The target is a T9SS type A sorting domain-containing protein from Bacteroidota: MFAKTKTTTFIDNLTVEVDDIVPSPLHVVLLSEDGKICCKTQKLISTASTSFCIEGLSELPYGVYTLQCIQGDEMVECKAVKRV

The starting binder is a nanobody (VHH): EVQLVESGGGLVQPGGSLRLSCAASGSIGDENLWAWYRQAPGKGRELVAGINSKGRTKYADSVKGRFTISRDNAKNTLYLQMNSLRPEDTAVYYCAFRNLSYGSDDLNLYWGQGTLVTVSS

Modelled complex:
């Protein structure tokens, strides 16, 4: 798994940990419980970056979200829970 | 733009089999990700199986050995063969497609409307 969240819960931000240096952009998409895109970003990975934070999530409803990390033709995903 | 139409859902007894299909219309490009997701009542949508344009597959642990994802590139169609079905497999199954062609900037994610699978003892 080349990327994952640092924690399984969040309030207003999510930290994504990246395990490898990758030659192509990392795409990160946050999906609602019914599969709608809530947030998306593209990160150009450098050798100095081992994690980054997705901000601006304070207004999202409580619930279970899916974080998808896409690089080339590979995808990994993990669940995250929006809490109070 | 891509449109997805699922078919093959229905009512089946435990231990039975179903084959789901998802036909895509429109331009799907050379690099893409297909997946089946499912959503049981009161639960979130979960990944069941995925397949990339090179044929590499991934499965949820709960379905390994029972479900097989496949694609027919000539027909732009995704399949899910579901064997040894259990009551906990009851859900609406969704086809998902994402175009990954280089220069594609939005990672367009397309969903079908879903097909209901009911496994009832």
């Amino acid at each position: 798994m080349f990327a994952k969240t640092k924690t399984t819960t969040f309030i207003d931000n999510l930290t994504v940990e990246v395990d490898d240096i990758v030659p192509s952009p990392l795409h990160v998409v946050l999906l609602s419980e019914d599969g709608k895109i809530c947030c998306k970003t593209q990160k150009l990975i450098s050798t100095a970056s081992t994690s980054f934070c997705i901000e601006g999530l304070s207004e999202l409803p409580y619930g279970v979200y899916t974080l998808q990390c896409i690089q080339g033709d590979e995808m990994v995903e993990c669940k995250a829970v929006k809490r109070v | 733009e891509v449109q997805l139409v699922e078919s093959g859902g229905g009512l089946v007894q435990p231990g039975g089999s179903l084959r789901l299909s998802c036909a895509a219309s429109g331009s799907i490009g050379d690099e893409n990700l297909w997946a089946w997701y499912r959503q049981a009542p009161g639960k979130g949508r979960e990944l069941v199986a995925g397949i990339n344009s090179k044929g590499r597959t991934k499965y949820a642990d709960s379905v390994k050995g029972r479900f097989t994802i496949s694609r027919d590139n000539a027909k732009n169609t995704l399949y899910l063969q579901m064997n040894s079905l259990r009551p906990e497999d009851t859900a609406v199954y969704y086809c998902a497609f994402r175009n990954l062609s280089y220069g594609s900037d939005d990672l367009n994610l397309y969903w079908g409307q879903g097909t209901l699978v009911t496994v009832s003892s």

The site is a surface of strands and their adjoining loops. On the target's strands, hydrophobic V29, L31, I70 and M75 lie among polar H27, K40, Q42, Q68 and E77, while the loops carry two acidic pairs, E33 with D34 and, where a loop meets a strand, D73 with E74. The nanobody sets CDR3 against the strands and CDR2 against target D73 and E74, and its framework reaches target E33, D34 and E77. Numbering is sequential along each chain and follows no antibody scheme.

The structures here are models, and every effect on binding is computed from them rather than measured. Each trial mutates the reference, meaning the best binder so far, and is compared with it.

Trial 1 combines N52Y in CDR2 with L107S in CDR3, and predicted affinity falls sharply. In the reference, N52 rests against target D73 and L107 against target H27. The variant cannot be placed reliably, so its contacts are unknown. Tyrosine may crowd the target loop, or serine may give up needed hydrophobic surface, but the two effects cannot be separated.

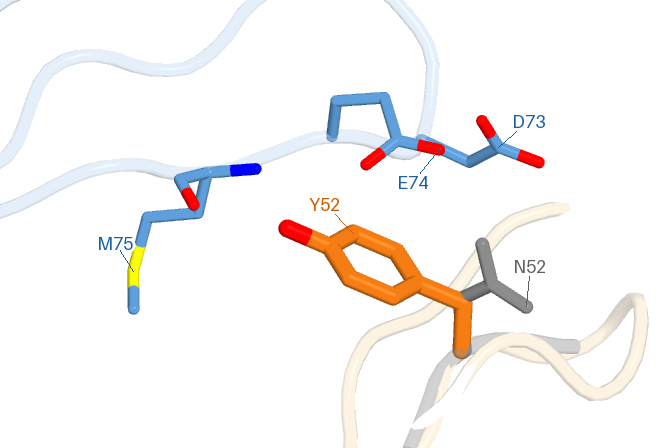
N52Y is laid onto the reference pose beside target D73, E74 and M75, with the old side chain gray, the new one orange and target residues blue. In every panel, a dashed line is a polar contact in that particular model; the description keeps to bonds found in a majority of the models.

Trial 2 makes R98Y in CDR3, and computed binding goes up. The arginine hydrogen-bonds to target Q68 and lies against target I70. Tyrosine keeps both interactions and also packs against Q68, so a rigid ring with a polar tip seems to suit this partly hydrophobic patch. Elsewhere, binder S53 gains a hydrogen bond to target D73, as does the L107 backbone to target K40. Binder Y37 loses its packing with target E77, and K58 its salt bridge to target E74. R98Y is carried forward.

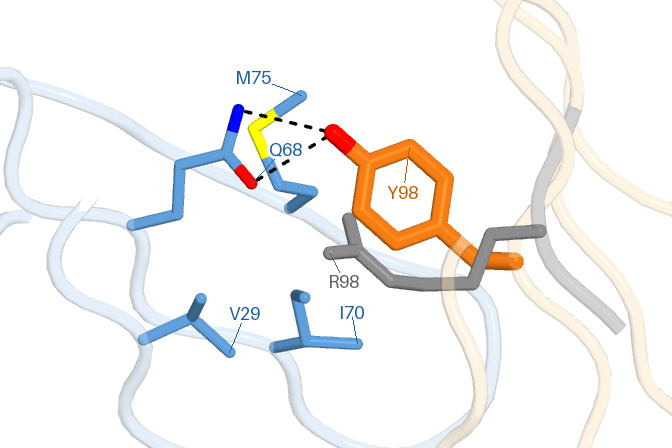
R98Y is shown with target V29, Q68, I70 and M75.

In trial 3, D30S in CDR1 is predicted to be deleterious. Neither side chain holds a steady contact with the target, but nearby binder L33 loses its packing against target M75. The effect may therefore be indirect, passing through the shape of CDR1. The reference stays as it is.

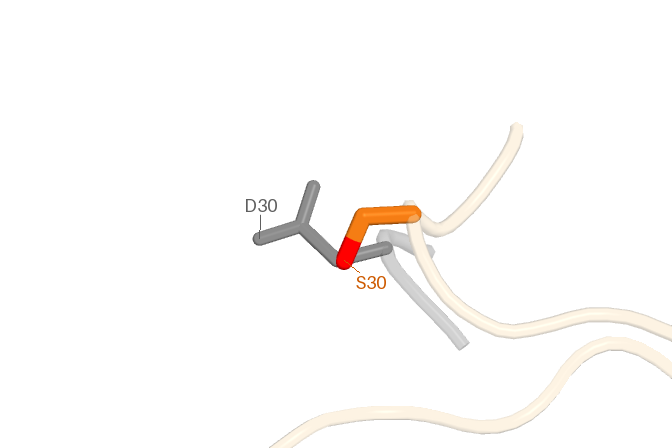
D30S is shown with no target residue close enough to draw.

Trial 4 pairs L33I in CDR1 with L100I in CDR3, and predicted affinity rises substantially. Where L33 packs against only target M75, I33 lies along D73, E74 and M75. L100 merely grazes target H27 and G72, whereas I100 settles against H27. Binder N52 also gains a hydrogen bond to the target D73 backbone. Branching closer to the backbone apparently improves the fit without adding bulk, though neither mutation can be credited alone. Both enter the reference.

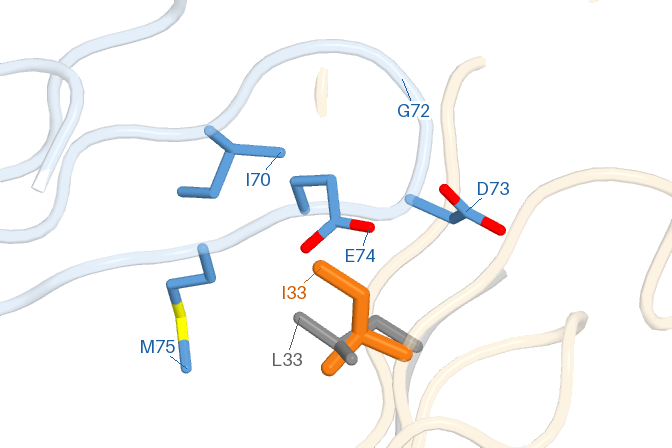
L33I is shown with target I70, G72, D73, E74 and M75.

With I100N and L109V, both in CDR3, computed binding goes down in trial 5. N100 trades packing against target H27 for a hydrogen bond to the target G72 backbone. The shorter V109 keeps target I37 but no longer reaches target L31. In the framework, R45 shifts its packing from target D34 to G35, and W111 loses its own against G35. The new hydrogen bond probably does not repay the lost nonpolar contact, and neither mutation is kept.

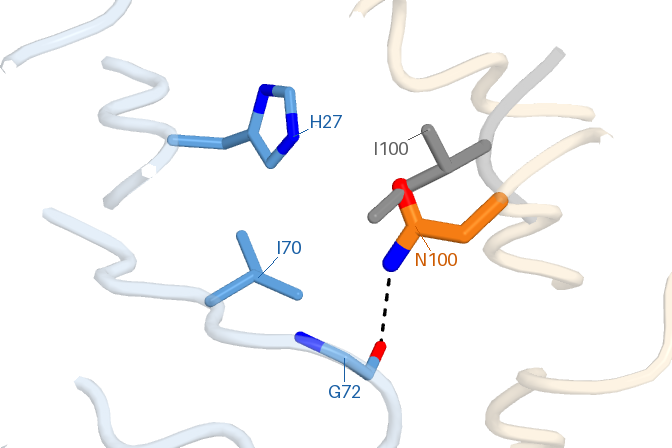
I100N is shown with target H27, I70 and G72.

Trial 6 introduces D105W in CDR3, which is predicted to be neutral. Tryptophan, like aspartate, only brushes target H27 and Q42. A large ring offers little unless it can be buried, and this position seems too peripheral for that. The reference keeps D105.

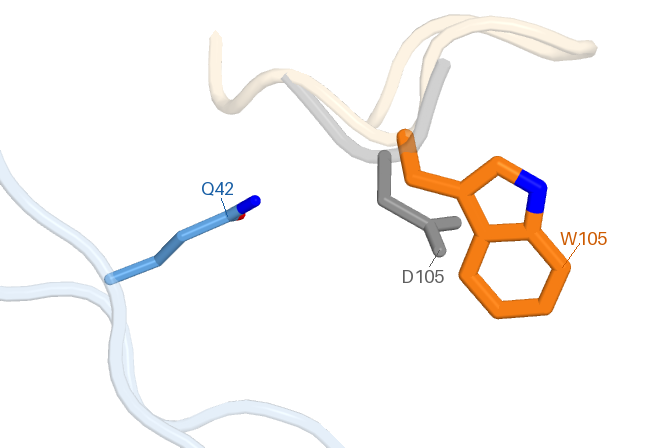
D105W is shown with target Q42.

Trial 7 makes L107H in CDR3, and predicted affinity decreases steeply. The leucine packs against target H27 and I70 while its backbone hydrogen-bonds to target K40. With histidine, no dependable pose emerges. Because this mutation comes alone, it shows that position 107 is itself sensitive, plausibly because a polar imidazole is a poor substitute for leucine against I70.

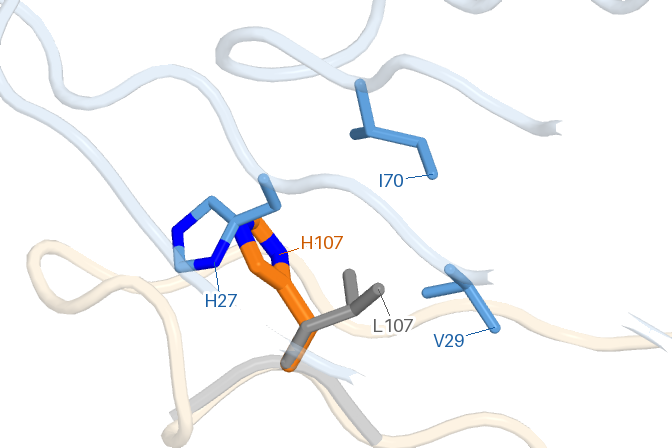
L107H is laid onto the reference pose beside target H27, V29 and I70.

In trial 8, E31N in CDR1 and K58N in CDR2 leave computed binding about the same. E31 lies against target G72 but brings its negative charge close to target D73. Asparagine removes that charge and touches both residues only lightly. N58 loses the lysine's hydrogen bond to the target M75 backbone. Relief of repulsion may offset the lost contacts, or all of these effects may be small. Neither mutation is adopted.

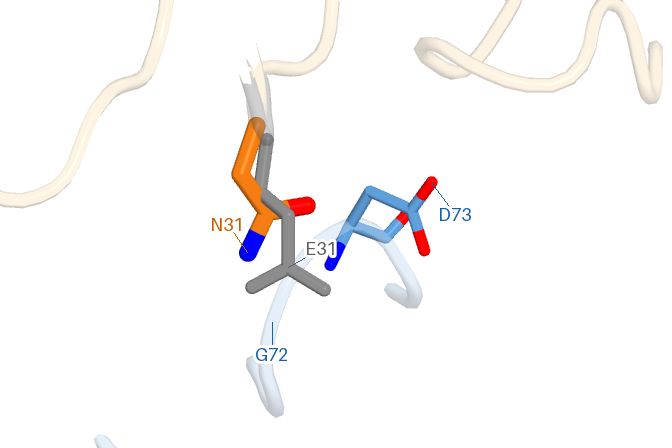
E31N is shown with target G72 and D73.

Trial 9 joins E31Y in CDR1 to S53N in CDR2, and predicted affinity falls a long way. Y31 preserves the packing against target G72 without the like charge, but N53 loses the serine's hydrogen bond to target D73. Binder N52 also loses one to target E74, although K54 gains packing against D73. Since E31 was replaced without net cost in trial 8, a disturbed CDR2 network is the likelier cause, but the tyrosine's bulk cannot be excluded.

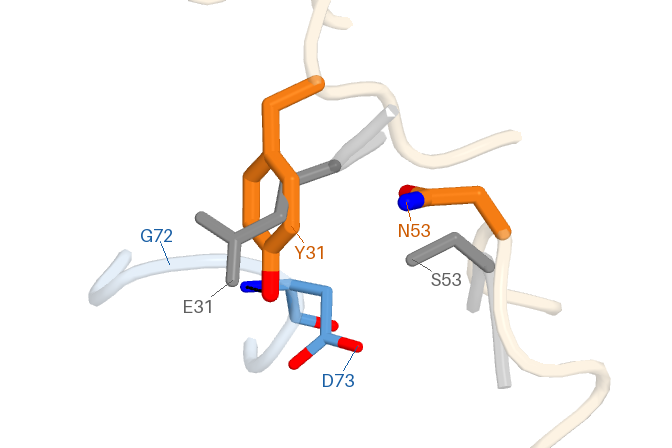
E31Y and S53N are shown with target G72 and D73.

For trial 10, I33H in CDR1 and K54I in CDR2 are together predicted to be strongly deleterious. They replace an isoleucine fitted along target D73 to M75 and a lysine that forms a salt bridge with D73. The variant's placement is too uncertain to read contacts from. Losing either the aliphatic fit or the complementary charge could be responsible.

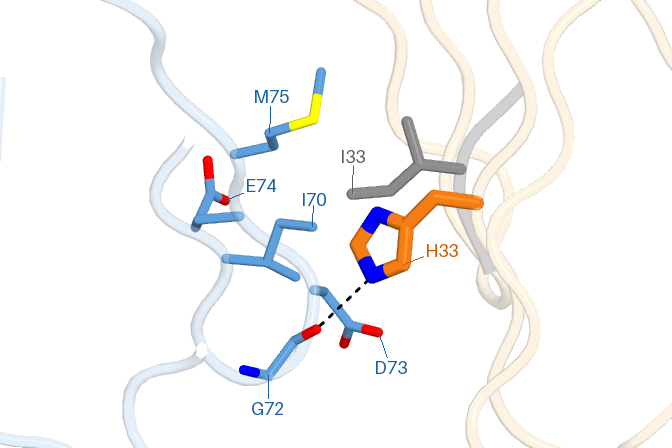
I33H is shown with target I70, G72, D73, E74 and M75.

Trial 11 makes S101D and D105N in CDR3, and predicted affinity is essentially unchanged. Position 101 has no lasting contact with the target before or after. N105 skims target H27 and Q42 as the aspartate does, and P25 as well. This fits a loosely engaged stretch of the loop, and the reference remains that of trial 4.

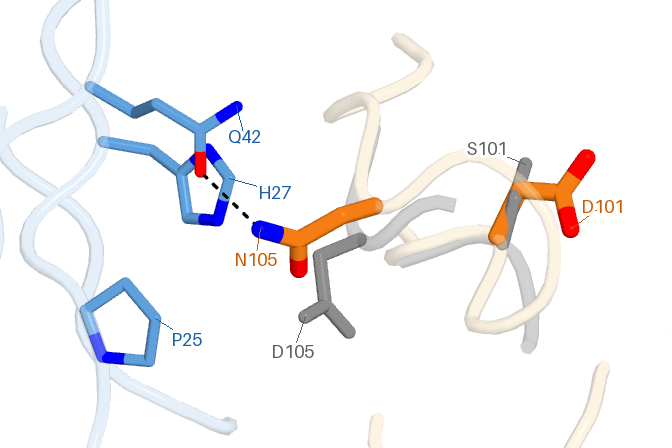
D105N and S101D are shown with target P25, H27 and Q42.

Trial 12 combines D30S in CDR1 with D105G in CDR3, and predicted affinity increases. The contacts do not explain it: position 30 stays clear of the target, and position 105 still only grazes target H27 and Q42. Glycine might let CDR3 relax, and shedding two negative charges might help near an acidic site. However, D30S alone was unfavorable in an earlier background and D105G has not been tried alone, so the gain belongs to the pair. Both are carried forward.

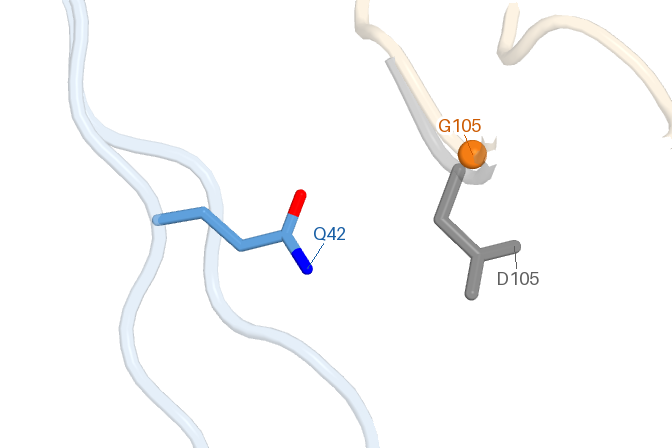
D105G is shown with target Q42.

In trial 13, the CDR3 mutations Y98F and L107Y make computed binding go down. F98 still packs against target Q68 and M75 but, lacking the hydroxyl, loses the hydrogen bond to Q68. Y107 retains the leucine's contacts, extends to target V29 and I37, and forms its own hydrogen bond to Q68. Binder Y37 also regains packing against target E77. These additions may be outweighed by the missing hydroxyl at 98 or by the cost of fitting a larger ring at 107.

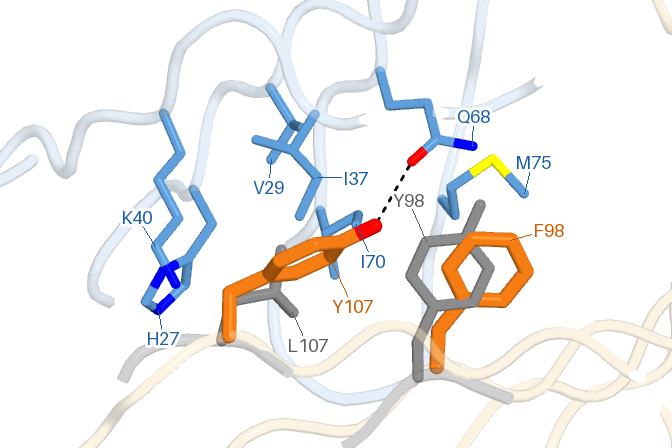
L107Y and Y98F are shown with target H27, V29, I37, K40, Q68, I70 and M75.

Trial 14 pairs Y98F with L107I, and predicted affinity decreases greatly. F98 packs against target Q68, I70 and M75, again without the hydrogen bond, while I107 keeps the leucine's partners, target H27, I70 and K40. Binder Y37 gains packing against target E77, and R45 loses it against target D34. As Y98F is shared with trial 13, isoleucine appears less suitable than tyrosine at 107. Its contacts do not show why, though branching near the backbone could strain the loop.

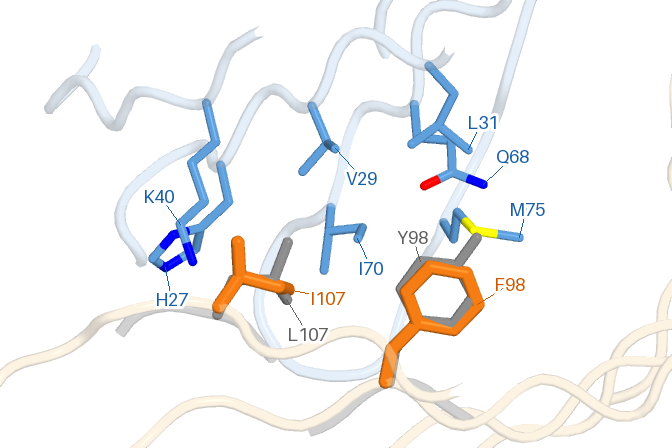
L107I and Y98F are shown with target H27, V29, L31, K40, Q68, I70 and M75.

Trial 15 brings L107Q and L109N into CDR3, and computed binding goes down sharply. In the reference, L107 covers target H27 and I70, and L109 covers target L31 and I37. The variant has no well-defined pose. Amides are costly to strip of water, which probably makes them poor partners for this largely nonpolar surface.

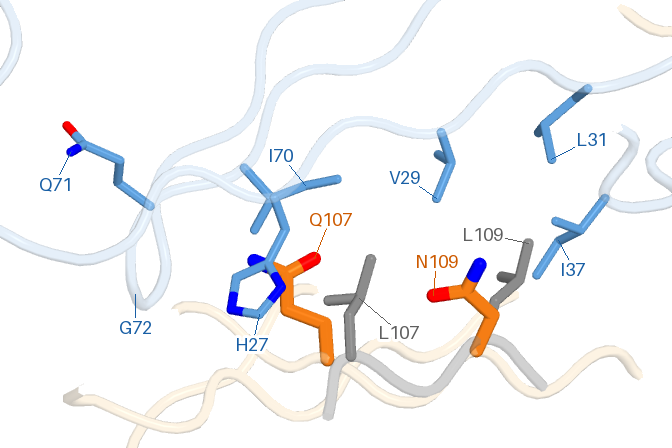
L107Q and L109N are laid onto the reference pose beside target H27, V29, L31, I37, I70, Q71 and G72.

In trial 16, R56G in CDR2 with L107R in CDR3 is predicted to be highly deleterious. Glycine cannot make the arginine's salt bridge to target E74, and R107 puts a charge where leucine meets target H27 and I70. No trustworthy pose results. Either mutation could contribute, although the outcome agrees with every other replacement of L107.

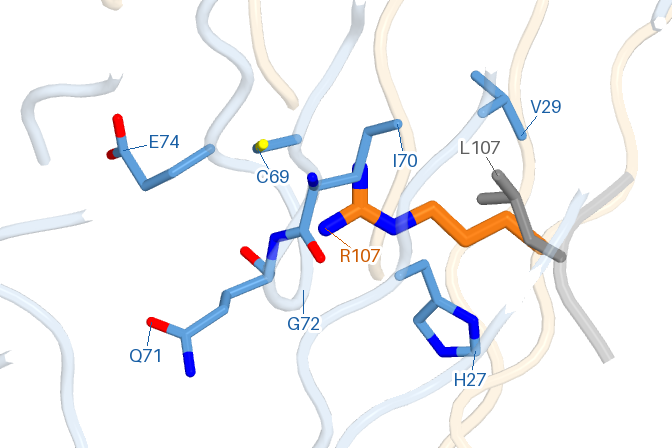
L107R is laid onto the reference pose beside target H27, V29, C69, I70, Q71, G72 and E74.

The best design comes from trial 12 and carries D30S, L33I, R98Y, L100I and D105G. Its predicted affinity is far above that of the start, and its interface is modelled with confidence.

Its sequence is: EVQLVESGGGLVQPGGSLRLSCAASGSIGSENIWAWYRQAPGKGRELVAGINSKGRTKYADSVKGRFTISRDNAKNTLYLQMNSLRPEDTAVYYCAFYNISYGSGDLNLYWGQGTLVTVSS

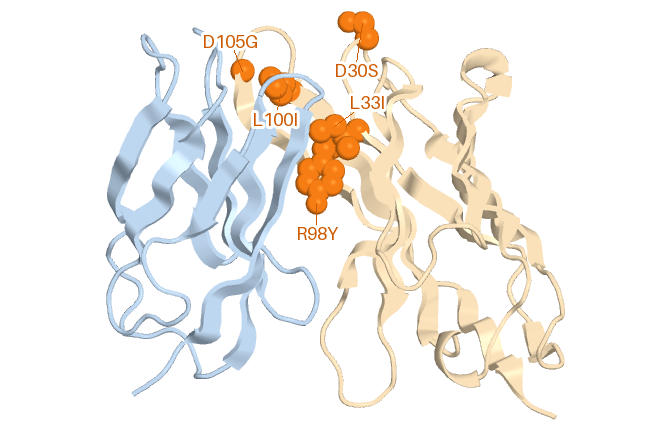
The whole final complex is shown with the target pale blue, the binder pale orange and the side chains that differ from the start as orange spheres.

Against this target, the predictions favor closely fitted hydrophobic side chains over the strands. On the binder, that means leucine at 107 against target H27 and I70, leucine at 109 against target L31 and I37, and tyrosine at 98, which both packs against and hydrogen-bonds to target Q68. Isoleucines at 33 and 100 are favored as a pair, the first along target D73 to M75 and the second against target H27 and G72.

Around target D73 and E74, the models favor hydrogen-bond donors and positive charges, supplied by binder N52, S53, K54 and R56. Framework Y37, Q39, R45, L47 and W111 complete the interface but are untested. Binder position 105 is permissive, and the best design has glycine there together with serine at 30.

The predictions argue most consistently against replacing L107, especially with a polar or charged residue. With less certainty, because those mutations came in pairs, they also argue against removing the Y98 hydroxyl, shortening L109, making positions 33 or 100 polar, and disturbing the CDR2 residues that meet the target's acidic pair.